# A nanobody on a four-helix bundle, replacement by replacement

The surface this nanobody covers is mostly helical, mixing charged and nonpolar side chains from near both ends of its target, a four-helix bundle protein.

Target sequence: MSFKFEKLIIWQKAMDFGEEIYALSSNFPKQEMFNLTSQINRAADSIALNISEGSILQSNAEFKRFLGYAIRSLGEVVTCLYKAKRRKYVNVDCFEKLYTESFNLMNMMIAFRNQLK

Starting binder: QVQLQESGGGLVQPGSSLRLSCAASGFTFGDYWMHWVRQAPGKGPEWVSIISKRSGIRNYATSVKGRFSISRDNPSKTLYLQMNSLRPEDSAVYYCARLDPNAFEVDDFGRIDYRGQGTQVTVSS

The two are predicted to dock like this:
Amino acid sequence: MSFKFEKLIIWQKAMDFGEEIYALSSNFPKQEMFNLTSQINRAADSIALNISEGSILQSNAEFKRFLGYAIRSLGEVVTCLYKAKRRKYVNVDCFEKLYTESFNLMNMMIAFRNQLK
Amino acid sequence: QVQLQESGGGLVQPGSSLRLSCAASGFTFGDYWMHWVRQAPGKGPEWVSIISKRSGIRNYATSVKGRFSISRDNPSKTLYLQMNSLRPEDSAVYYCARLDPNAFEVDDFGRIDYRGQGTQVTVSS
Repeated sequence: MSFKFEKLIIWQKAMDFGEEIYALSSNFPKQEMFNLTSQINRAADSIALNISEGSILQSNAEFKRFLGYAIRSLGEVVTCLYKAKRRKYVNVDCFEKLYTESFNLMNMMIAFRNQLK
Repeated sequence: QVQLQESGGGLVQPGSSLRLSCAASGFTFGDYWMHWVRQAPGKGPEWVSIISKRSGIRNYATSVKGRFSISRDNPSKTLYLQMNSLRPEDSAVYYCARLDPNAFEVDDFGRIDYRGQGTQVTVSS
């Protein structure tokens, strides 16, 4: 027996994405500890947290609303990735990889949300 | 051309261990999430386990948690399933599968991108 969200691919991918962001941001300079590092991790972790919260004992209307929050949190991560790129904390290849993963995860969340009745 | 080839199955007694392998070719193995799925005779397919591209996420069906372990070696393009404490109800053809990027649930069997021909595991006394 398991929670509904444990079988959702968007939750699995959001959890993996959060771990990728955590590993990336651990290499940011210490001056970012309470700034960019904190901001990007909070936004990244919110994606999976909103998916799980929306899935538990919720109506589809409520689930759609929480998926909206997850999508917005992903937008915050992308903005933080651009900041990390401009500050030269991440190279171009790493940025492009995470940008592509972000875009794909966003599209999957939108598609899943649209299939809820 | 995408190819997935399972091996390592066999006939074993209850309590035994087996290690399944899946050799991948024709695609960039490290770019894909991978599944193990099994199907017993006369039954529908059953999701067994999933692993992320870099092994950061590994998850299991409740029926196999604590007994089975999924792993991958991206340089050798190989997926593995270590099966310990095997039971008769584990008897099935085991397939490795590439996750369809459009699947919403781990057990959406209409959305398996590719799978191999399978390897038979039979657990009987």

Numbering runs sequentially along each chain, without an antibody scheme. All structures and binding effects here are computed, not measured. Each design is compared with the parent sequence, meaning the best so far.

## Design 1: S52R

Binder Ser52, in CDR2, hydrogen-bonds to target Asp16. Is the S52R variant predicted to bind more tightly or more loosely?

Prediction: Far more loosely. No reliable bound structure emerges. Arginine might complement the aspartate's charge, but is probably too long for serine's place.

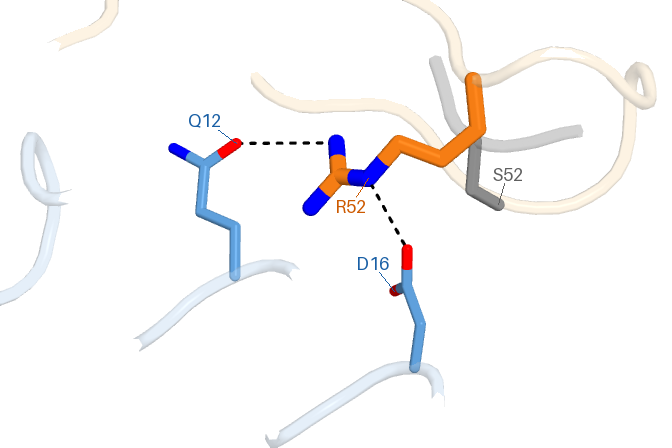
S52R near target Gln12 and Asp16, with the old side chain gray, the new one orange and target residues blue. Dashes in these pictures mark polar contacts in a single prediction; a bond that most other predictions lack is treated as absent in the text.

## Design 2: N59V and D107L

Binder Asn59, in CDR2, grazes target Glu6 and Gln12, while CDR3's Asp107 forms a salt bridge with target Lys7. Which way does modelled binding move with N59V and D107L?

Prediction: Sharply downward. The binder's placement becomes uncertain. Leucine cannot keep the salt bridge, though either replacement could be responsible.

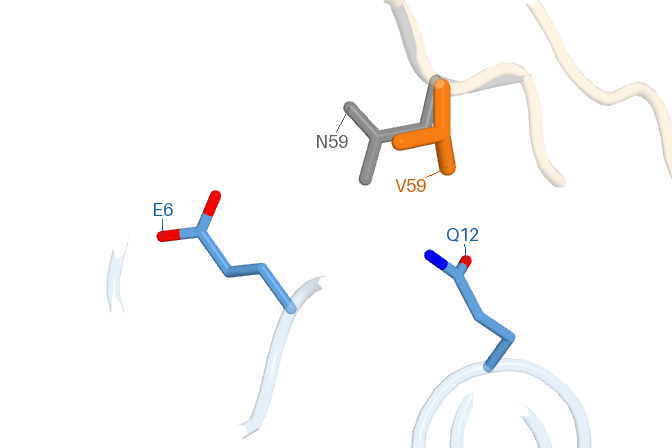
N59V laid onto the parent's pose, beside target Glu6 and Gln12.

## Design 3: N59S

Suppose we introduce N59S alone, shortening the side chain that skims target Glu6 and Gln12. What happens to computed binding?

Prediction: It decreases greatly, leaving no convincing complex. Asparagine seems to matter here, although its light contacts do not explain so large a loss.

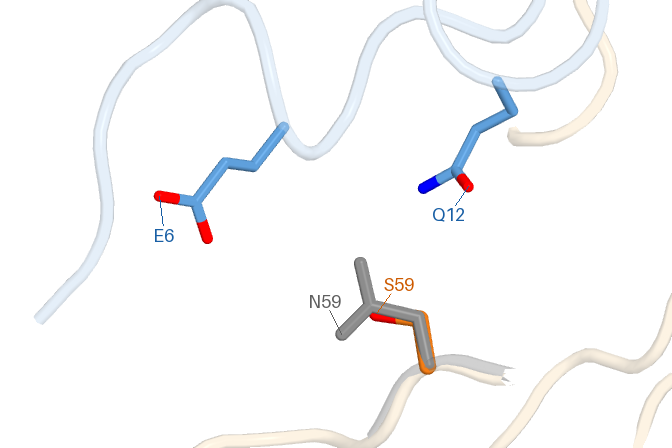
N59S superimposed on the parent's pose, with target Glu6 and Gln12.

## Design 4: P101L and F104L

In CDR3, Pro101 brushes target Met108. Binder Phe104 rests against target Ala111, Phe112 and Gln115, and shares a backbone hydrogen bond with target Ile9. Are P101L and F104L predicted to strengthen or weaken binding?

Prediction: To weaken it severely. No dependable pose results. Leucine may underfill the ring's space, or losing proline may loosen the loop.

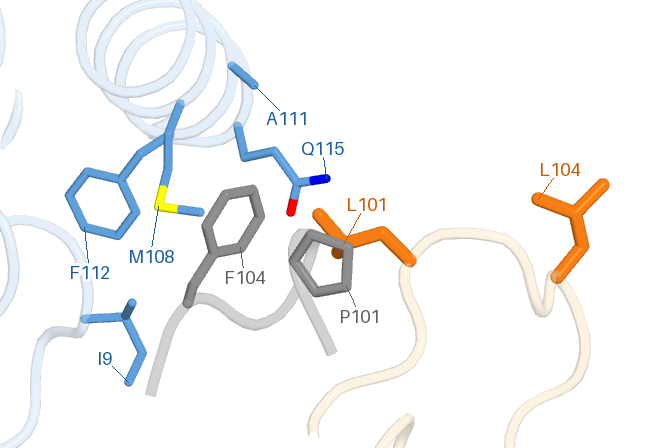
F104L and P101L laid onto the parent's pose, among target Ile9, Met108, Ala111, Phe112 and Gln115.

## Design 5: I57V and E105Y

CDR2's Ile57 lies against target Met15 and Asp16, and CDR3's Glu105 against target Leu8. Would I57V and E105Y strengthen the modelled grip?

Prediction: Yes, and both enter the parent sequence. Val57 keeps the same partners, while Tyr105 reaches target Lys7, Leu8 and Phe112. A ring plausibly suits this largely nonpolar patch better than a carboxylate, but the two replacements are not separated.

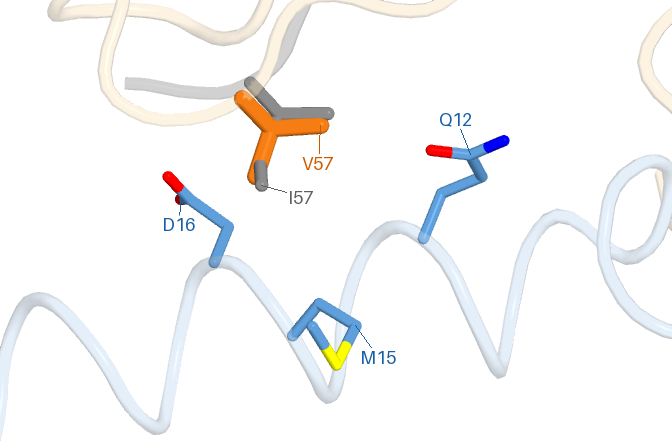
I57V beside target Gln12, Met15 and Asp16.

## Design 6: G56F and Y105T

CDR2's Gly56 hardly meets target Asp16, while binder Tyr105 covers target Lys7, Leu8 and Phe112. Should we expect tighter or looser binding with G56F and Y105T?

Prediction: Tighter, so both are carried forward. Phe56 settles against target Glu19 and Glu20, and binder Arg54 gains packing against that same Glu20. Thr105 only skims target Lys7, Leu8 and Ile9. The added CDR2 packing may outweigh the contact lost in CDR3.

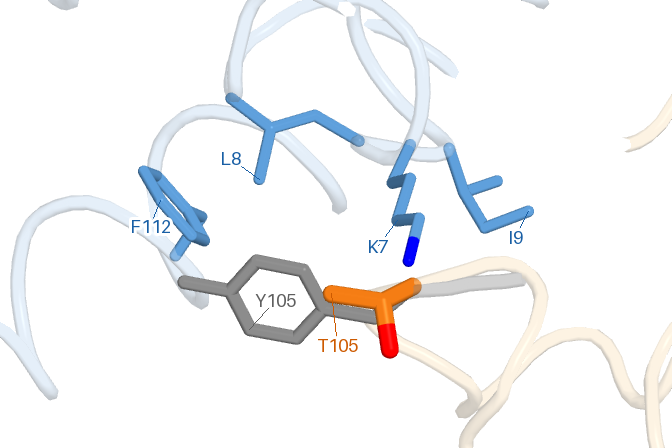
Y105T beside target Lys7, Leu8, Ile9 and Phe112.

## Design 7: W33N and I50Q

CDR1's Trp33 lies across target Gln12, Lys13 and Asp16, and CDR2's Ile50 grazes target Ile9 and Gln12. Where do W33N and I50Q take predicted binding?

Prediction: Steeply downward. The binder finds no trustworthy position. Both replacements trade hydrophobic surface for amides, which are probably costlier to bury.

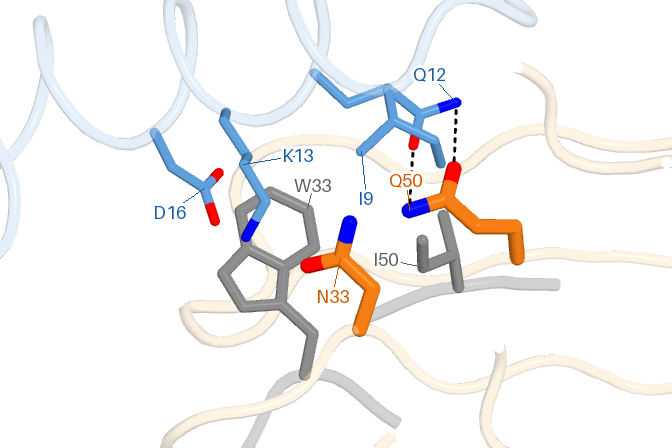
W33N and I50Q with target Ile9, Gln12, Lys13 and Asp16.

## Design 8: T105Y

Binder Thr105 makes only glancing contact with target Lys7, Leu8 and Ile9. If we introduce T105Y, what happens to computed binding?

Prediction: It increases, and this becomes the parent sequence. Tyrosine again covers target Lys7, Leu8 and Phe112, probably because its ring reaches farther. This design differs from design 5 only by G56F, so Phe56 also earns its own credit.

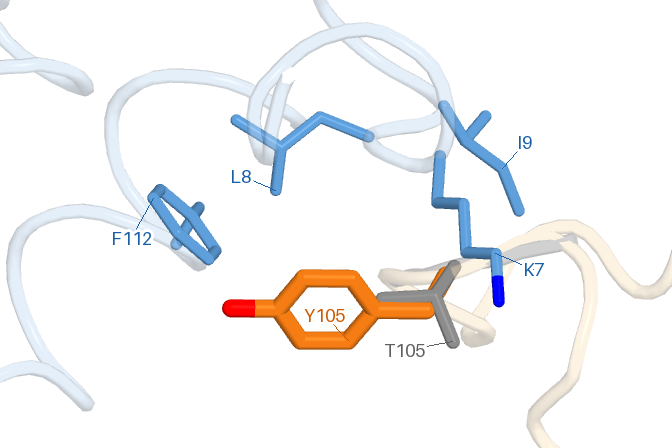
T105Y beside target Lys7, Leu8, Ile9 and Phe112.

## Design 9: I50Q and F104M

Binder Ile50 now brushes target Gln12, while binder Phe104 nestles against target Ala111, Phe112 and Gln115. Are I50Q and F104M expected to strengthen or weaken binding?

Prediction: To weaken it greatly, with no credible bound arrangement. Flexible methionine may substitute poorly for a flat ring, but I50Q, shared with design 7, is also suspect.

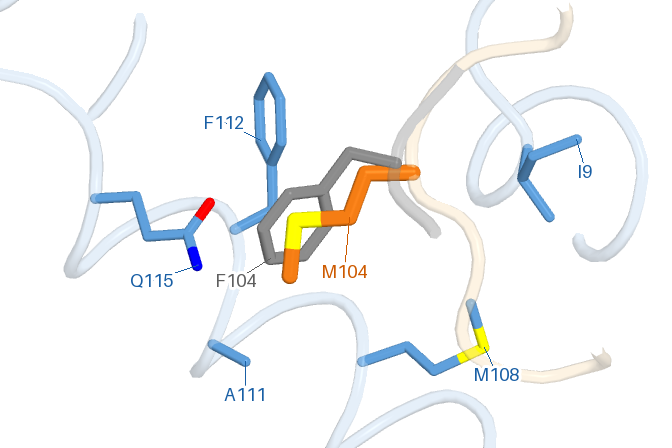
F104M among target Ile9, Met108, Ala111, Phe112 and Gln115.

## Design 10: W33R and F104L

Binder Trp33 covers target Gln12, Lys13 and Asp16, and binder Phe104 meets the helix bearing target Phe112. Would W33R and F104L tighten the predicted grip?

Prediction: No, they weaken it drastically. No reliable complex is found. Two aromatic surfaces disappear together, and target Lys13 might repel the arginine.

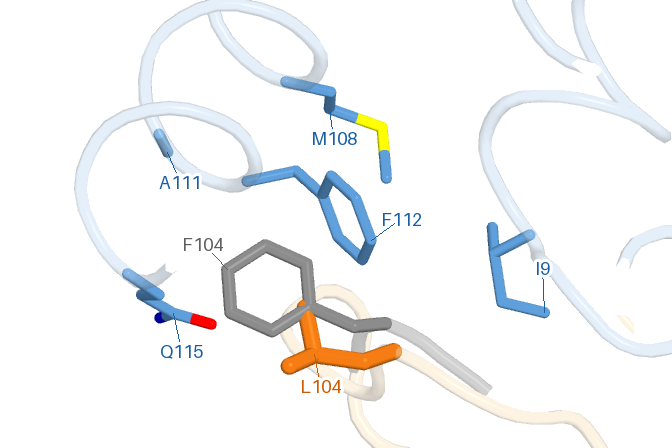
F104L among target Ile9, Met108, Ala111, Phe112 and Gln115.

## Design 11: W33I and K53N

CDR2's Lys53 forms a salt bridge with target Glu101, while binder Trp33 spans target Gln12, Lys13 and Asp16. With W33I and K53N, is modelled binding tighter or looser?

Prediction: Much looser. Ile33 contacts target Ile9 and Lys13, while Asn53 hydrogen-bonds to target Lys13 and makes a backbone hydrogen bond to target Asp16. Neighbouring contacts shift too, with binder Phe56 leaving target Glu20 for Asp16. These new interactions apparently cannot repay the lost ring and salt bridge.

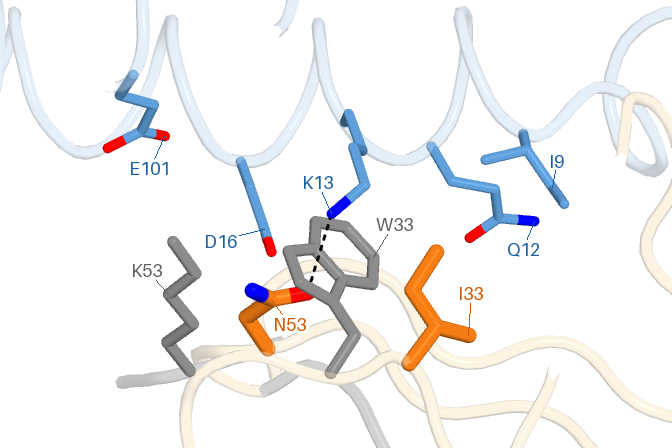
W33I and K53N with target Ile9, Gln12, Lys13, Asp16 and Glu101.

## Design 12: F56L

Binder Phe56 leans on target Glu19 and Glu20. Which way does predicted binding move with F56L?

Prediction: Downward. Leucine keeps both partners, so the contacts alone do not explain the drop. A broad ring may cover the glutamates' carbon stems more fully.

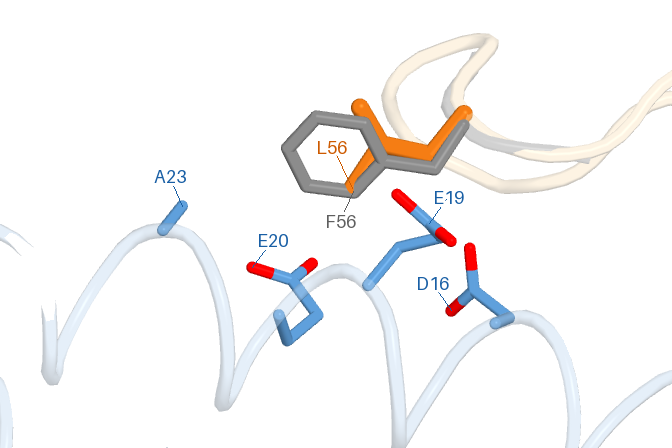
F56L beside target Asp16, Glu19, Glu20 and Ala23.

## Design 13: F104M and Y105G

Binder Phe104 and Tyr105 both touch target Phe112, among other neighbours. Suppose we introduce F104M and Y105G: what becomes of computed binding?

Prediction: It falls a long way, and the pose is uncertain. Removing both rings probably strips much of CDR3's packing, and glycine may make the loop floppier.

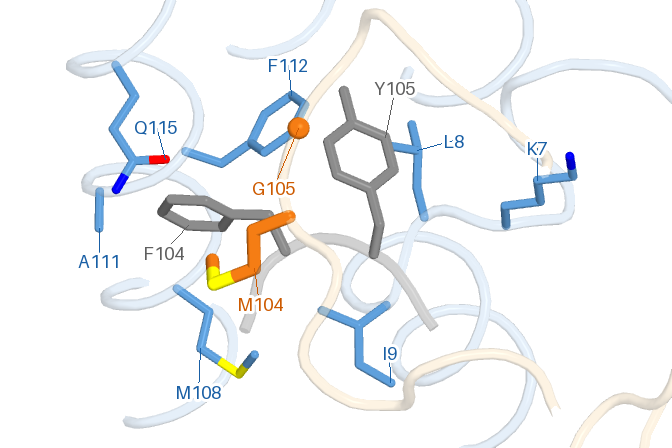
F104M and Y105G with target residues including Lys7, Leu8, Ala111, Phe112 and Gln115.

## Design 14: Y105V

Binder Tyr105 rests on target Lys7, Leu8 and Phe112. Is Y105V predicted to strengthen or weaken binding?

Prediction: To weaken it. Valine merely grazes target Lys7, Leu8 and Ile9, as threonine does. Hydrophobicity seems insufficient without the reach to meet target Phe112.

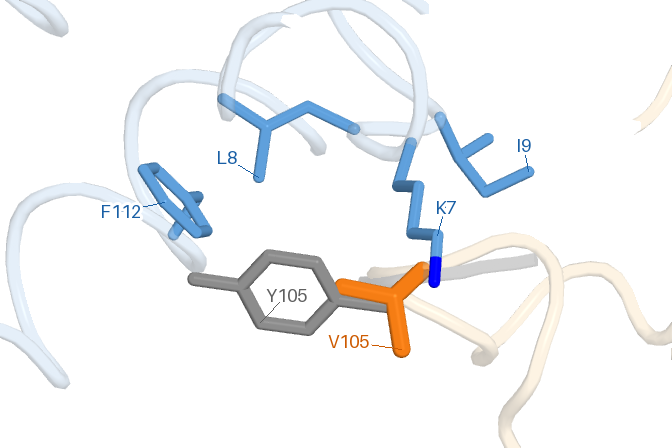
Y105V beside target Lys7, Leu8, Ile9 and Phe112.

## Design 15: L99W and Y105M

CDR3's Leu99 presses against target Ile9, and binder Tyr105 against target Lys7, Leu8 and Phe112. Would L99W and Y105M strengthen the modelled grip?

Prediction: No, they weaken it severely, leaving no dependable placement. Tryptophan may crowd leucine's space, and methionine may cover less than tyrosine; their shares are unknown.

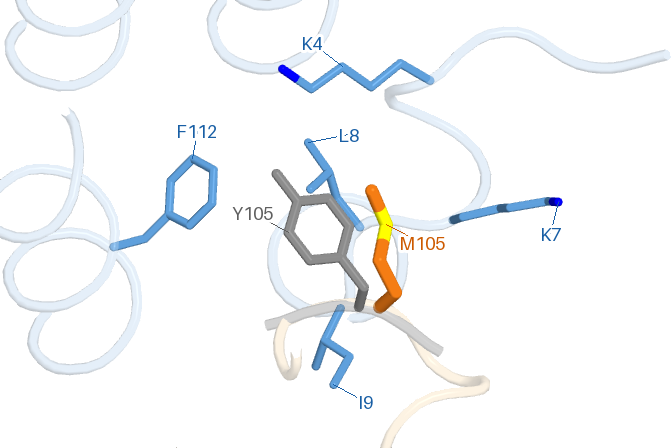
Y105M with target Lys4, Lys7, Leu8, Ile9 and Phe112.

## What this target wants

Design 8, carrying G56F, I57V and E105Y, ranks highest. It is predicted to bind far better than the start, with a confidently modelled interface.

Final binder: QVQLQESGGGLVQPGSSLRLSCAASGFTFGDYWMHWVRQAPGKGPEWVSIISKRSFVRNYATSVKGRFSISRDNPSKTLYLQMNSLRPEDSAVYYCARLDPNAFYVDDFGRIDYRGQGTQVTVSS

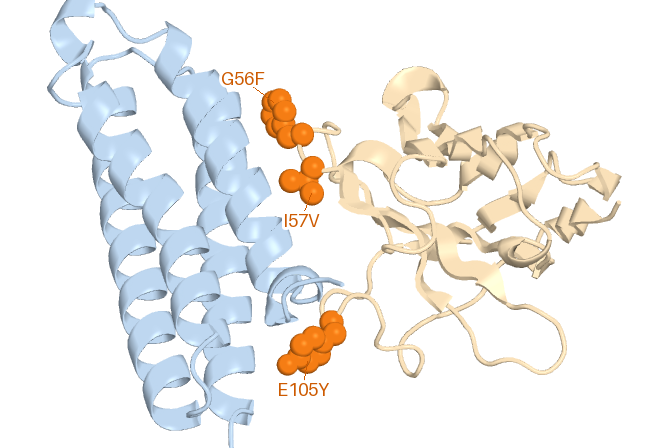
The whole final complex, target pale blue and binder pale orange, with side chains that differ from the start as orange spheres.

The predictions favor aromatic rings laid against the helices. Single replacements support binder Phe56, over target Glu19 and Glu20, and binder Tyr105, over target Lys7, Leu8 and Phe112. Binder Trp33 and Phe104 also look important, though that evidence comes only from paired replacements.

Around these rings, the predictions favor keeping binder Ser52 and Asn59, which in the final model hydrogen-bond to target Asp16 and Gln12. That model also retains salt bridges from binder Lys53, Arg54 and Asp107 to target Glu101, Glu20 and Lys7, respectively. Binder Val57 and Leu99 supply modest aliphatic packing, while the backbone at binder Phe104 and Val106 pairs with target Ile9 and Lys7.

The predictions argue against trading the rings for smaller or more flexible side chains, putting arginine's bulk at binder position 52, or assuming that a residue with light contacts is free to change.